The site on this target, a transcription regulator PadR N-terminal domain-containing protein from unclassified Candidatus Micrarchaeota, mixes aromatic and aliphatic side chains with charged ones. A binder has to cover the oily surface while leaving each charge either a partner or access to water.

Target sequence: MVNSVAAKKGCCPKKHGAKFLSLFLIWRLARSPMHAYALMGEIRELAISPCKPSTIYVILDALEKRGLIRGRLRMHGKRARKTYATTSEGKALFKKIKKDKIKGLIREFIGALL

Starting design, a 65-residue minibinder: SEEEDDENVHMFKFMRAVFLSELRELRRRGPGAAGEIRRLQRAFARFVTEFIRKNPSAARALAAQ

Backbone model:
């Protein structure tokens, strides 16, 4: 995984772009399960990230391999679609990051995250 | 430092993304969510104020984008 470790995804901001998109995905998929394409639509609509869909799929795969989200195949007509949801490990990681990194921010808003 | 500013910029973008996502969901629910929307908007405004106060160089970097 040399290039992935040494360089962030090309369409994301360099240093922490992929990290914060990963954090958003963990939070978002804890709220409700989603197909990847619906998630791409939300990211585009809200201008959350300039990352191309292919880059976002790579991030989703990496999160799944780390056990932070899980995809399950579901039939949608004749085609199988992968629906992602955040795992209990992913939720625990998010809570740790919130505790370590988000202290001192307005708690009312942060409370809505968990 | 430039590294610290970059980390804070991306945290701001994460929080903004959460705000926009929650706002979109509340608006989908219709007029009954108006109170919740106002509370969310006020909470995000306070976050932005606090962020600018605590992270002025990161805030300047965001404004330059």
């Amino acid at each position: 995984m040399v290039n992935s470790v040494a360089a962030k995804k090309g369409c994301c901001p360099k240093k922490h772009g992929a990290k914060f998109l990963s954090l958003f995905l963990i939070w978002r998929l804890a709220r409700s399960p989603m197909h990847a394409y619906a998630l791409m639509g939300e990211i585009r609509e809200l201008a959350i990230s300039p990352c191309k869909p292919s880059t976002i799929y790579v991030i989703l795969d990496a999160l799944e391999k780390r056990g932070l989200i899980r995809g399950r195949l579901r039939m949608h007509g004749k085609r199988a679609r992968k629906t992602y949801a955040t795992t209990s490990e992913g939720k625990a990681l998010f809570k740790k990051i919130k505790k370590d990194k988000i202290k001192g921010l307005i708690r009312e808003f942060i409370g809505a995250l968990l | 430092s430039e590294e610290e500013d970059d980390e804070n910029v991306h945290m701001f973008k994460f929080m903004r993304a959460v705000f926009l996502s929650e706002l979109r969901e509340l608006r989908r629910r219709g007029p009954g969510a108006a109170g919740e929307i106002r509370r969310l908007q006020r909470a995000f405004a306070r976050f932005v104020t606090e962020f600018i106060r605590k992270n002025p160089s990161a805030a300047r970097a965001l404004a330059a984008q």

All structures here are predicted, and each outcome comes from comparing computed complexes, with nothing measured. Mutations always refer to the binder, and each candidate is built on the running best, initially the starting design.

## Candidate 1

M11Q + F19L + E22M is a predicted loss. Binder Met11 rests against target Phe20 and Ile102, whereas the polar glutamine meets target Pro13 in a shifted pose. Binder Leu19 keeps target Phe109, and binder Met22 trades a salt bridge to target Arg31 for more nonpolar contact. Losing hydrophobic packing at position 11 is one plausible cost.

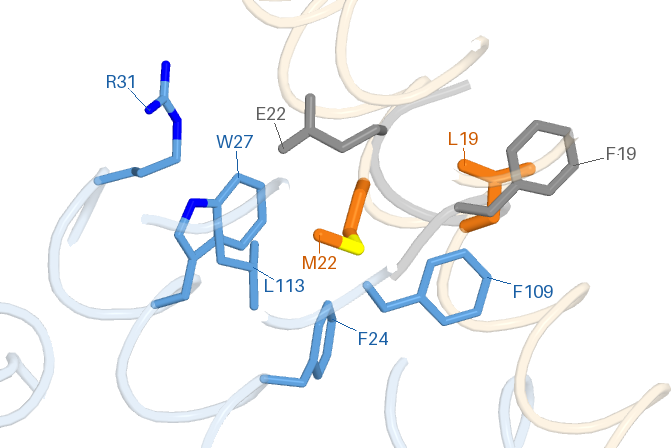
E22M and F19L near target Trp27, Arg31 and Phe109, with old side chains gray, new ones orange and target residues blue. In every panel, a dashed line is a polar contact in that particular model; only those that persist from model to model count as bonds in the text.

## Candidate 2

E3D + E22K + R39G is predicted to be tolerated, and the running best stands. Binder Lys22 leaves target Trp27 and Arg31 for Leu113, but binder Glu25 takes over the salt bridge, which may compensate. Binder Asp3 hydrogen-bonds to target His16, while position 39 has no lasting contact either way.

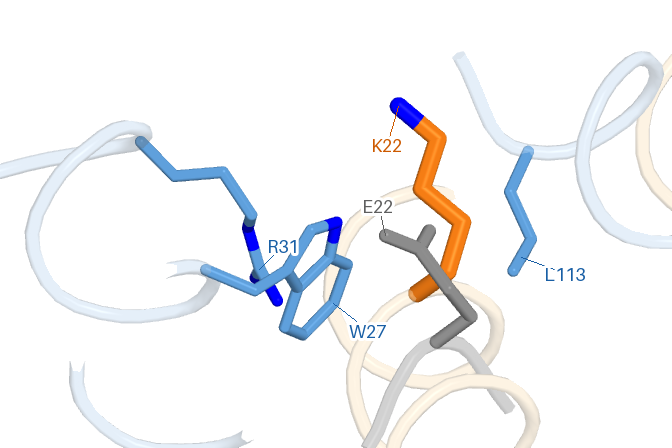
E22K with target Trp27, Arg31 and Leu113.

## Candidate 3

V18R + R39S + L40Y is predicted to destabilize the complex severely. No reliable binding mode emerges. Binder Val18 ordinarily lies against target Trp27 and Leu113, and binder Leu40 against target Phe109. Arginine at position 18 probably brings an unpaired charge into oily surroundings.

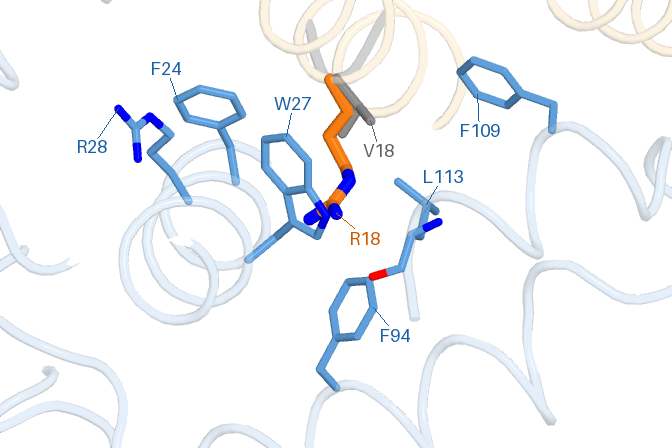
V18R overlaid on the earlier pose, near target Phe24, Trp27 and Leu113.

## Candidate 4

F14Y + M15Q + L20R gives a large predicted loss. The binder cannot be placed with confidence, so only the old contacts offer clues. Binder Phe14 sits among target Phe20, Leu23, Phe24 and Phe94, binder Met15 covers target Phe109 and Ile110, and binder Leu20 meets target Leu46. Each mutation adds polarity that may be costly to bury.

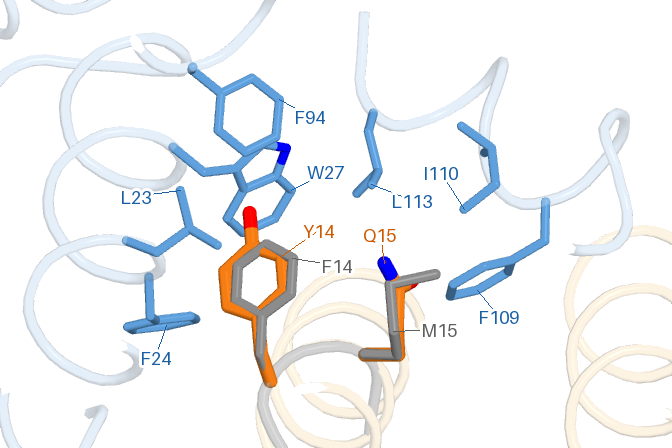
F14Y and M15Q overlaid on the earlier pose, near target Phe24, Phe94 and Phe109.

## Candidate 5

D6E + M11I + V18F is predicted to be damaging. Binder Glu6 pairs with target Lys14, and binder Ile11 meets target Phe20 and Ile106. Binder Phe18 reaches target Leu23, Phe24 and Phe94, but the pose moves and binder Phe14 loses target Leu23. The two rings may compete for one pocket.

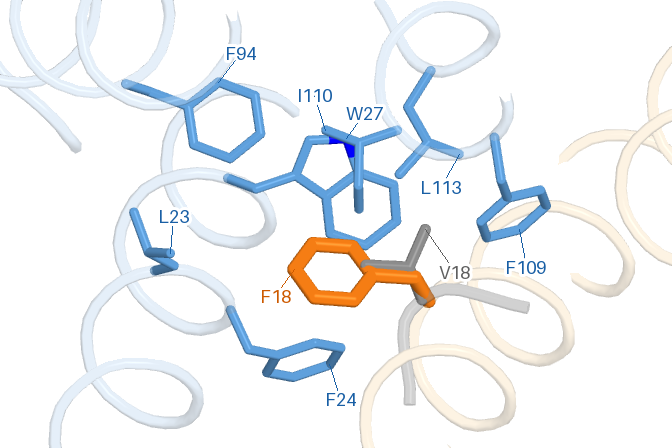
V18F among target Leu23, Phe24, Trp27 and Phe94.

## Candidate 6

For F14Y + R24H + R39K, the predicted loss is large. Binder Tyr14 stays in the pocket but loses target Phe94, perhaps because its hydroxyl fits poorly. Binder His24 gives up the arginine's salt bridges to target Glu42 and Glu45, and position 39 remains off the interface. Either lost interaction could contribute.

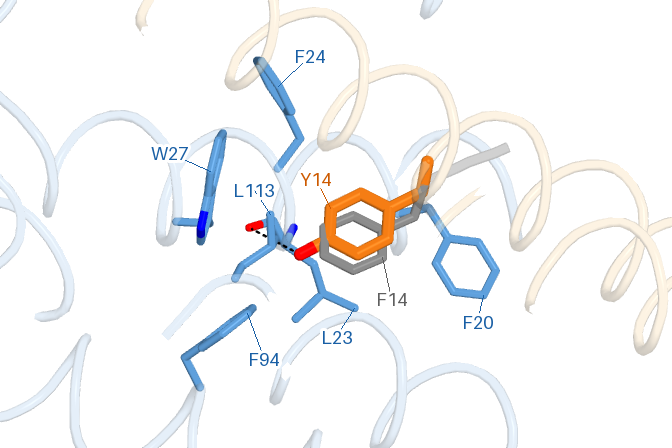
F14Y with target Phe20, Leu23, Phe24 and Phe94.

## Candidate 7

A17V + R24G + E25I is predicted to be highly damaging. Binder Val17 retains target Phe24 and Ile48, while glycine, a poor helix former, drops the contacts of position 24. Binder Ile25 leans on target Arg31, which loses its hydrogen bond to binder Ser21, and binder Leu20 leaves target Leu46. This stretch of helix appears less well seated.

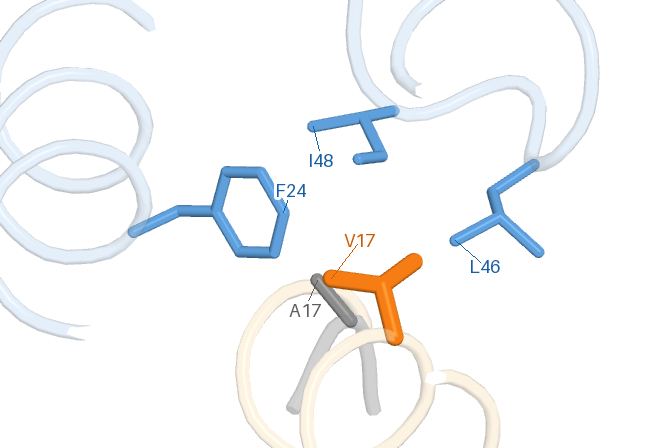
A17V beside target Phe24, Leu46 and Ile48.

## Candidate 8

F14T + E22K + A43K is predicted to destabilize the complex. Binder Thr14 keeps only target Phe20 of the ring's former partners. Binder Lys22 again turns to target Leu113, and binder Lys43 touches target Phe109 and Ala112. Since E22K is tolerated in candidate 2, an underfilled pocket is the likelier cause.

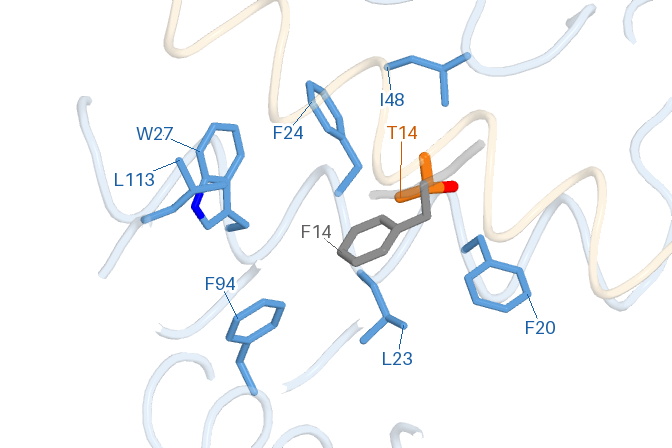
F14T with target Phe20, Leu23, Phe24 and Phe94.

## Candidate 9

A17F + S21F + A43Y brings a large predicted loss. Binder Phe17 adds contact with target Ile43 and Leu46, and binder Tyr43 stays on target Phe109. Binder Phe21 cannot make the serine's hydrogen bonds to target Arg31 and Glu42. Small residues here may allow a close approach that extra bulk cannot replace.

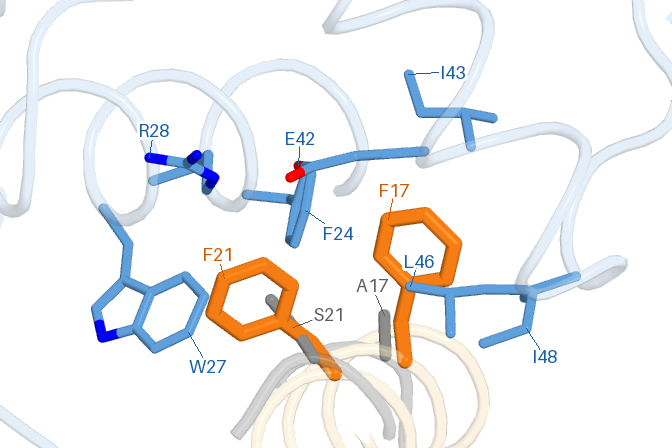
S21F and A17F near target Phe24, Trp27, Glu42 and Leu46.

## Candidate 10

A17S + V18F + E22Q is predicted to destabilize the complex greatly. The new arrangement is too uncertain to read. Serine adds polarity where alanine faces target Phe24 and Ile48, phenylalanine adds bulk beside target Trp27, and glutamine removes the charge paired with target Arg31. Their separate effects are unresolved.

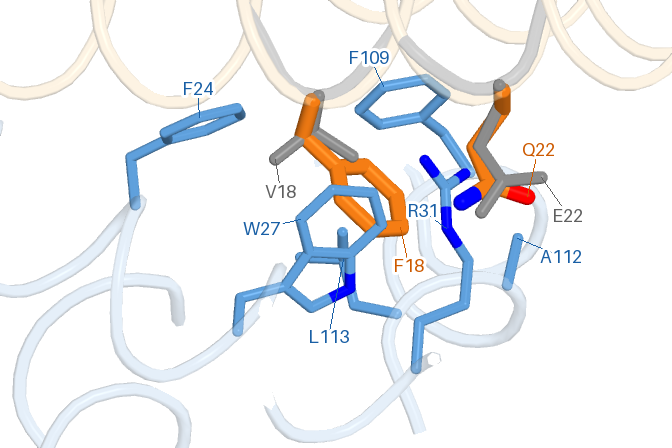
V18F and E22Q overlaid on the earlier pose, near target Trp27, Arg31 and Leu113.

## Candidate 11

D6E + H10Q + A43S is a predicted gain and becomes the running best. Binder Glu6 replaces a hydrogen bond to target His16 with packing against target Lys14 and His16. Binder Gln10 keeps target His16, Gly17 and Phe20 and adds Lys14, while binder Ser43 holds target Phe109. Flexible polar side chains may follow this target loop better, though no mutation is isolated.

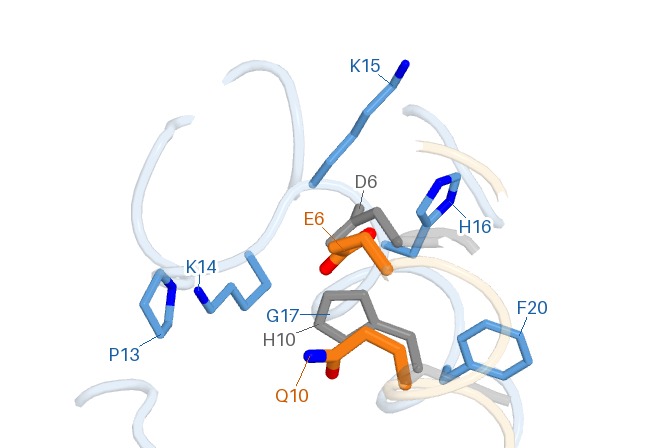
H10Q and D6E with target Lys14, His16, Gly17 and Phe20.

## Candidate 12

A17K + F19L + F47I is predicted to be severely damaging. No dependable pose results. Lysine probably crowds and charges the alanine's spot against target Phe24 and Ile48. The other mutations remove rings that cover target Phe109 and Ile106, which may add to the cost.

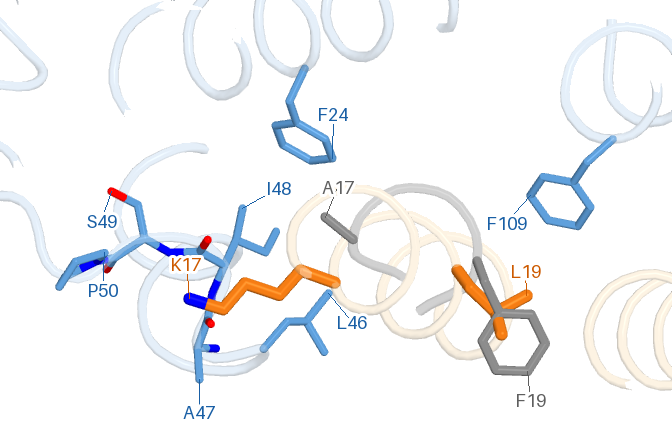
A17K and F19L overlaid on the earlier pose, near target Phe24, Ile48 and Phe109.

## Candidate 13

With A17P + R24H + E25K comes a large predicted loss. The binder's placement is uncertain. Proline lacks the backbone hydrogen-bond donor a helix needs and may distort the segment facing target Phe24 and Ile48. Histidine is unlikely to keep the salt bridge to target Glu45, and lysine could repel target Arg31.

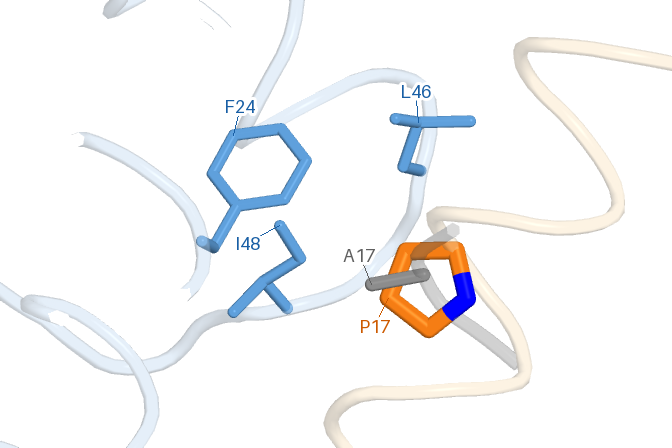
A17P beside target Phe24, Leu46 and Ile48.

## Candidate 14

M11W + F14Y + V18Y is predicted to destabilize the complex strongly. All three mutations enlarge side chains on the helix face lying against target Phe20, Phe24 and Trp27. Overcrowding is a reasonable guess, but there is no trustworthy pose to confirm it.

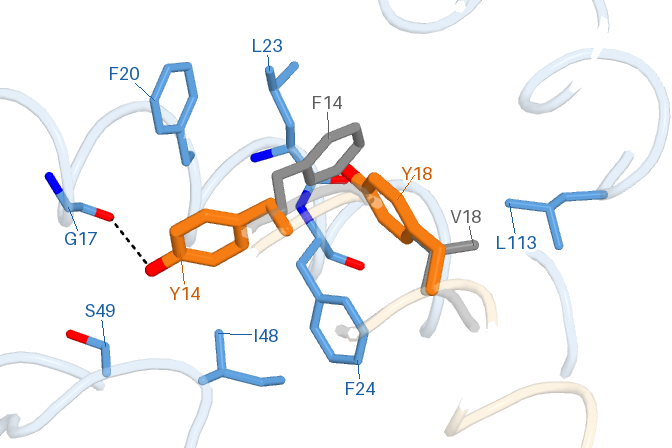
F14Y and V18Y near target Phe20, Leu23, Phe24 and Leu113.

## Candidate 15

N8L + M11I + P31R is predicted to be advantageous, and all three mutations join the running best. Binder position 11 moves from target Phe20 and Ile106 to Lys101 and Leu105, and binder Glu7 gains a salt bridge to target Lys101. Binder Leu8 only grazes target Leu105, and binder Arg31 makes no steady contact. Better seating on this target helix may explain the gain, though M11I also occurs in candidate 5's loss.

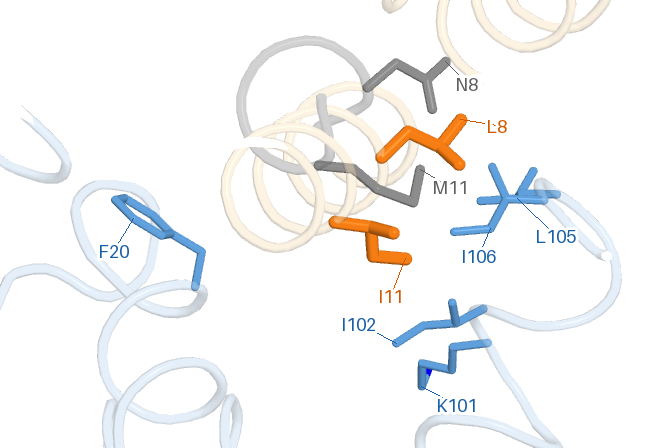
M11I and N8L with target Phe20, Lys101, Leu105 and Ile106.

## Candidate 16

E22S + L40M + F47L is predicted to be neutral and is not carried forward. Binder Met40 keeps target Leu113, and binder Leu47 keeps target Ile106 while adding Phe109, so hydrophobic cover survives. Binder Ser22 forfeits the salt bridge to target Arg31, suggesting that this pairing is dispensable.

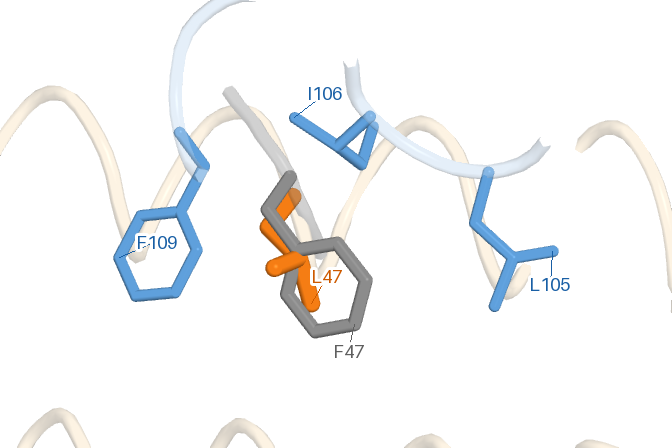
F47L with target Leu105, Ile106 and Phe109.

## Candidate 17

R24V + F44S + K54N is predicted to be tolerated, leaving the running best unchanged. Binder Val24 loses the salt bridges but, unlike histidine or glycine earlier, still touches target Leu46. Binder Ser44 releases target Phe109 as binder Arg39 reaches it, and binder Asn54 has no steady partner. Nonpolar contact at position 24 may matter more than charge.

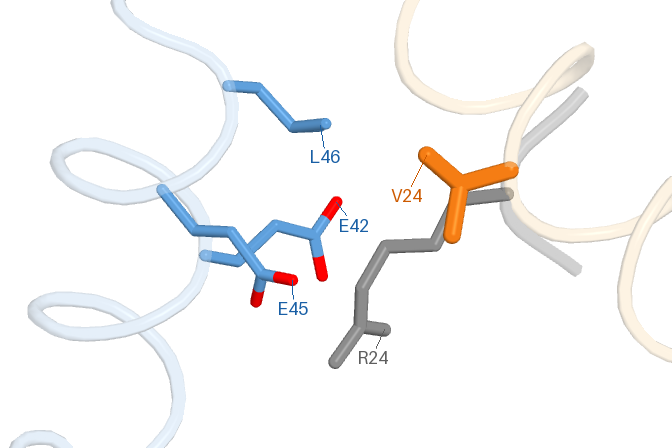
R24V beside target Glu42, Glu45 and Leu46.

## Candidate 18

R16K + E25D + S43T yields essentially no predicted change and is not kept. Binder Lys16 loses only a glancing contact with target Ala47, and binder Thr43 stays on target Phe109. Binder Asp25 gains a salt bridge to target Arg31 while binder Glu22 slips off target Trp27, changes that may cancel.

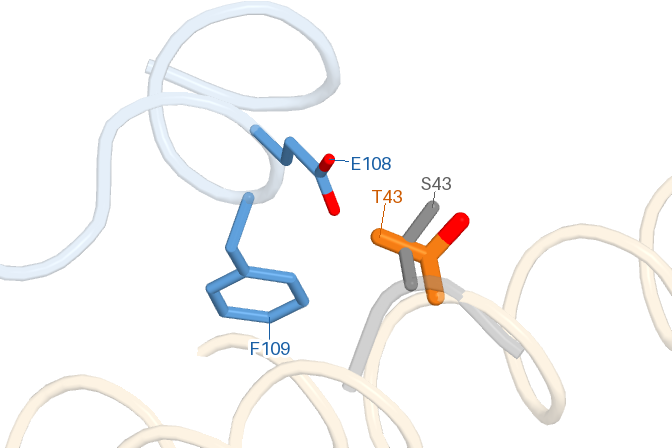
S43T with target Glu108 and Phe109.

## The resulting design

The overall best is candidate 15: SEEEDEELVQIFKFMRAVFLSELRELRRRGRGAAGEIRRLQRSFARFVTEFIRKNPSAARALAAQ

It carries D6E + N8L + H10Q + M11I + P31R + A43S, a large predicted gain over the start, with a confidently modelled interface.

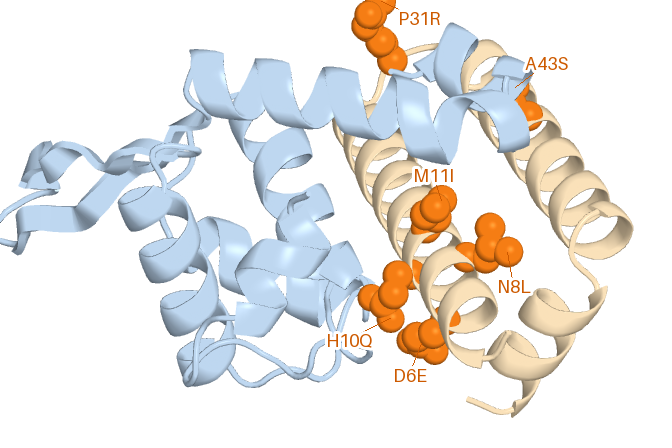
The final complex, with the target pale blue, the binder pale orange and side chains that differ from the start as orange spheres.

## What the target wants

The predictions favor a first helix with a closely fitted nonpolar face. Binder Phe14 fills the pocket of target Leu23, Phe24, Trp27 and Phe94, flanked by a small Ala17 and a compact Val18 on the binder. Every candidate altering one of these three is a predicted loss, although each carries other mutations too. Binder Met15 and Leu20 extend the oily face, and binder Ser21 hydrogen-bonds to target Arg31 and Glu42.

At one end, the favored combination sets binder Glu6 and Gln10 against the target's His16 loop, and binder Glu7 and Ile11 against target Lys101. At the other, the salt bridges of binder Glu22 and Arg24 appear replaceable, though position 24 seems to need contact with target Leu46. The second helix is more permissive, accepting methionine at 40, small residues at 43 and leucine at 47 over target Ile106, Phe109 and Leu113.

The predictions argue against charge, added polarity or extra bulk in the nonpolar center, against shrinking binder Phe14, and against proline or glycine in the middle of the first helix.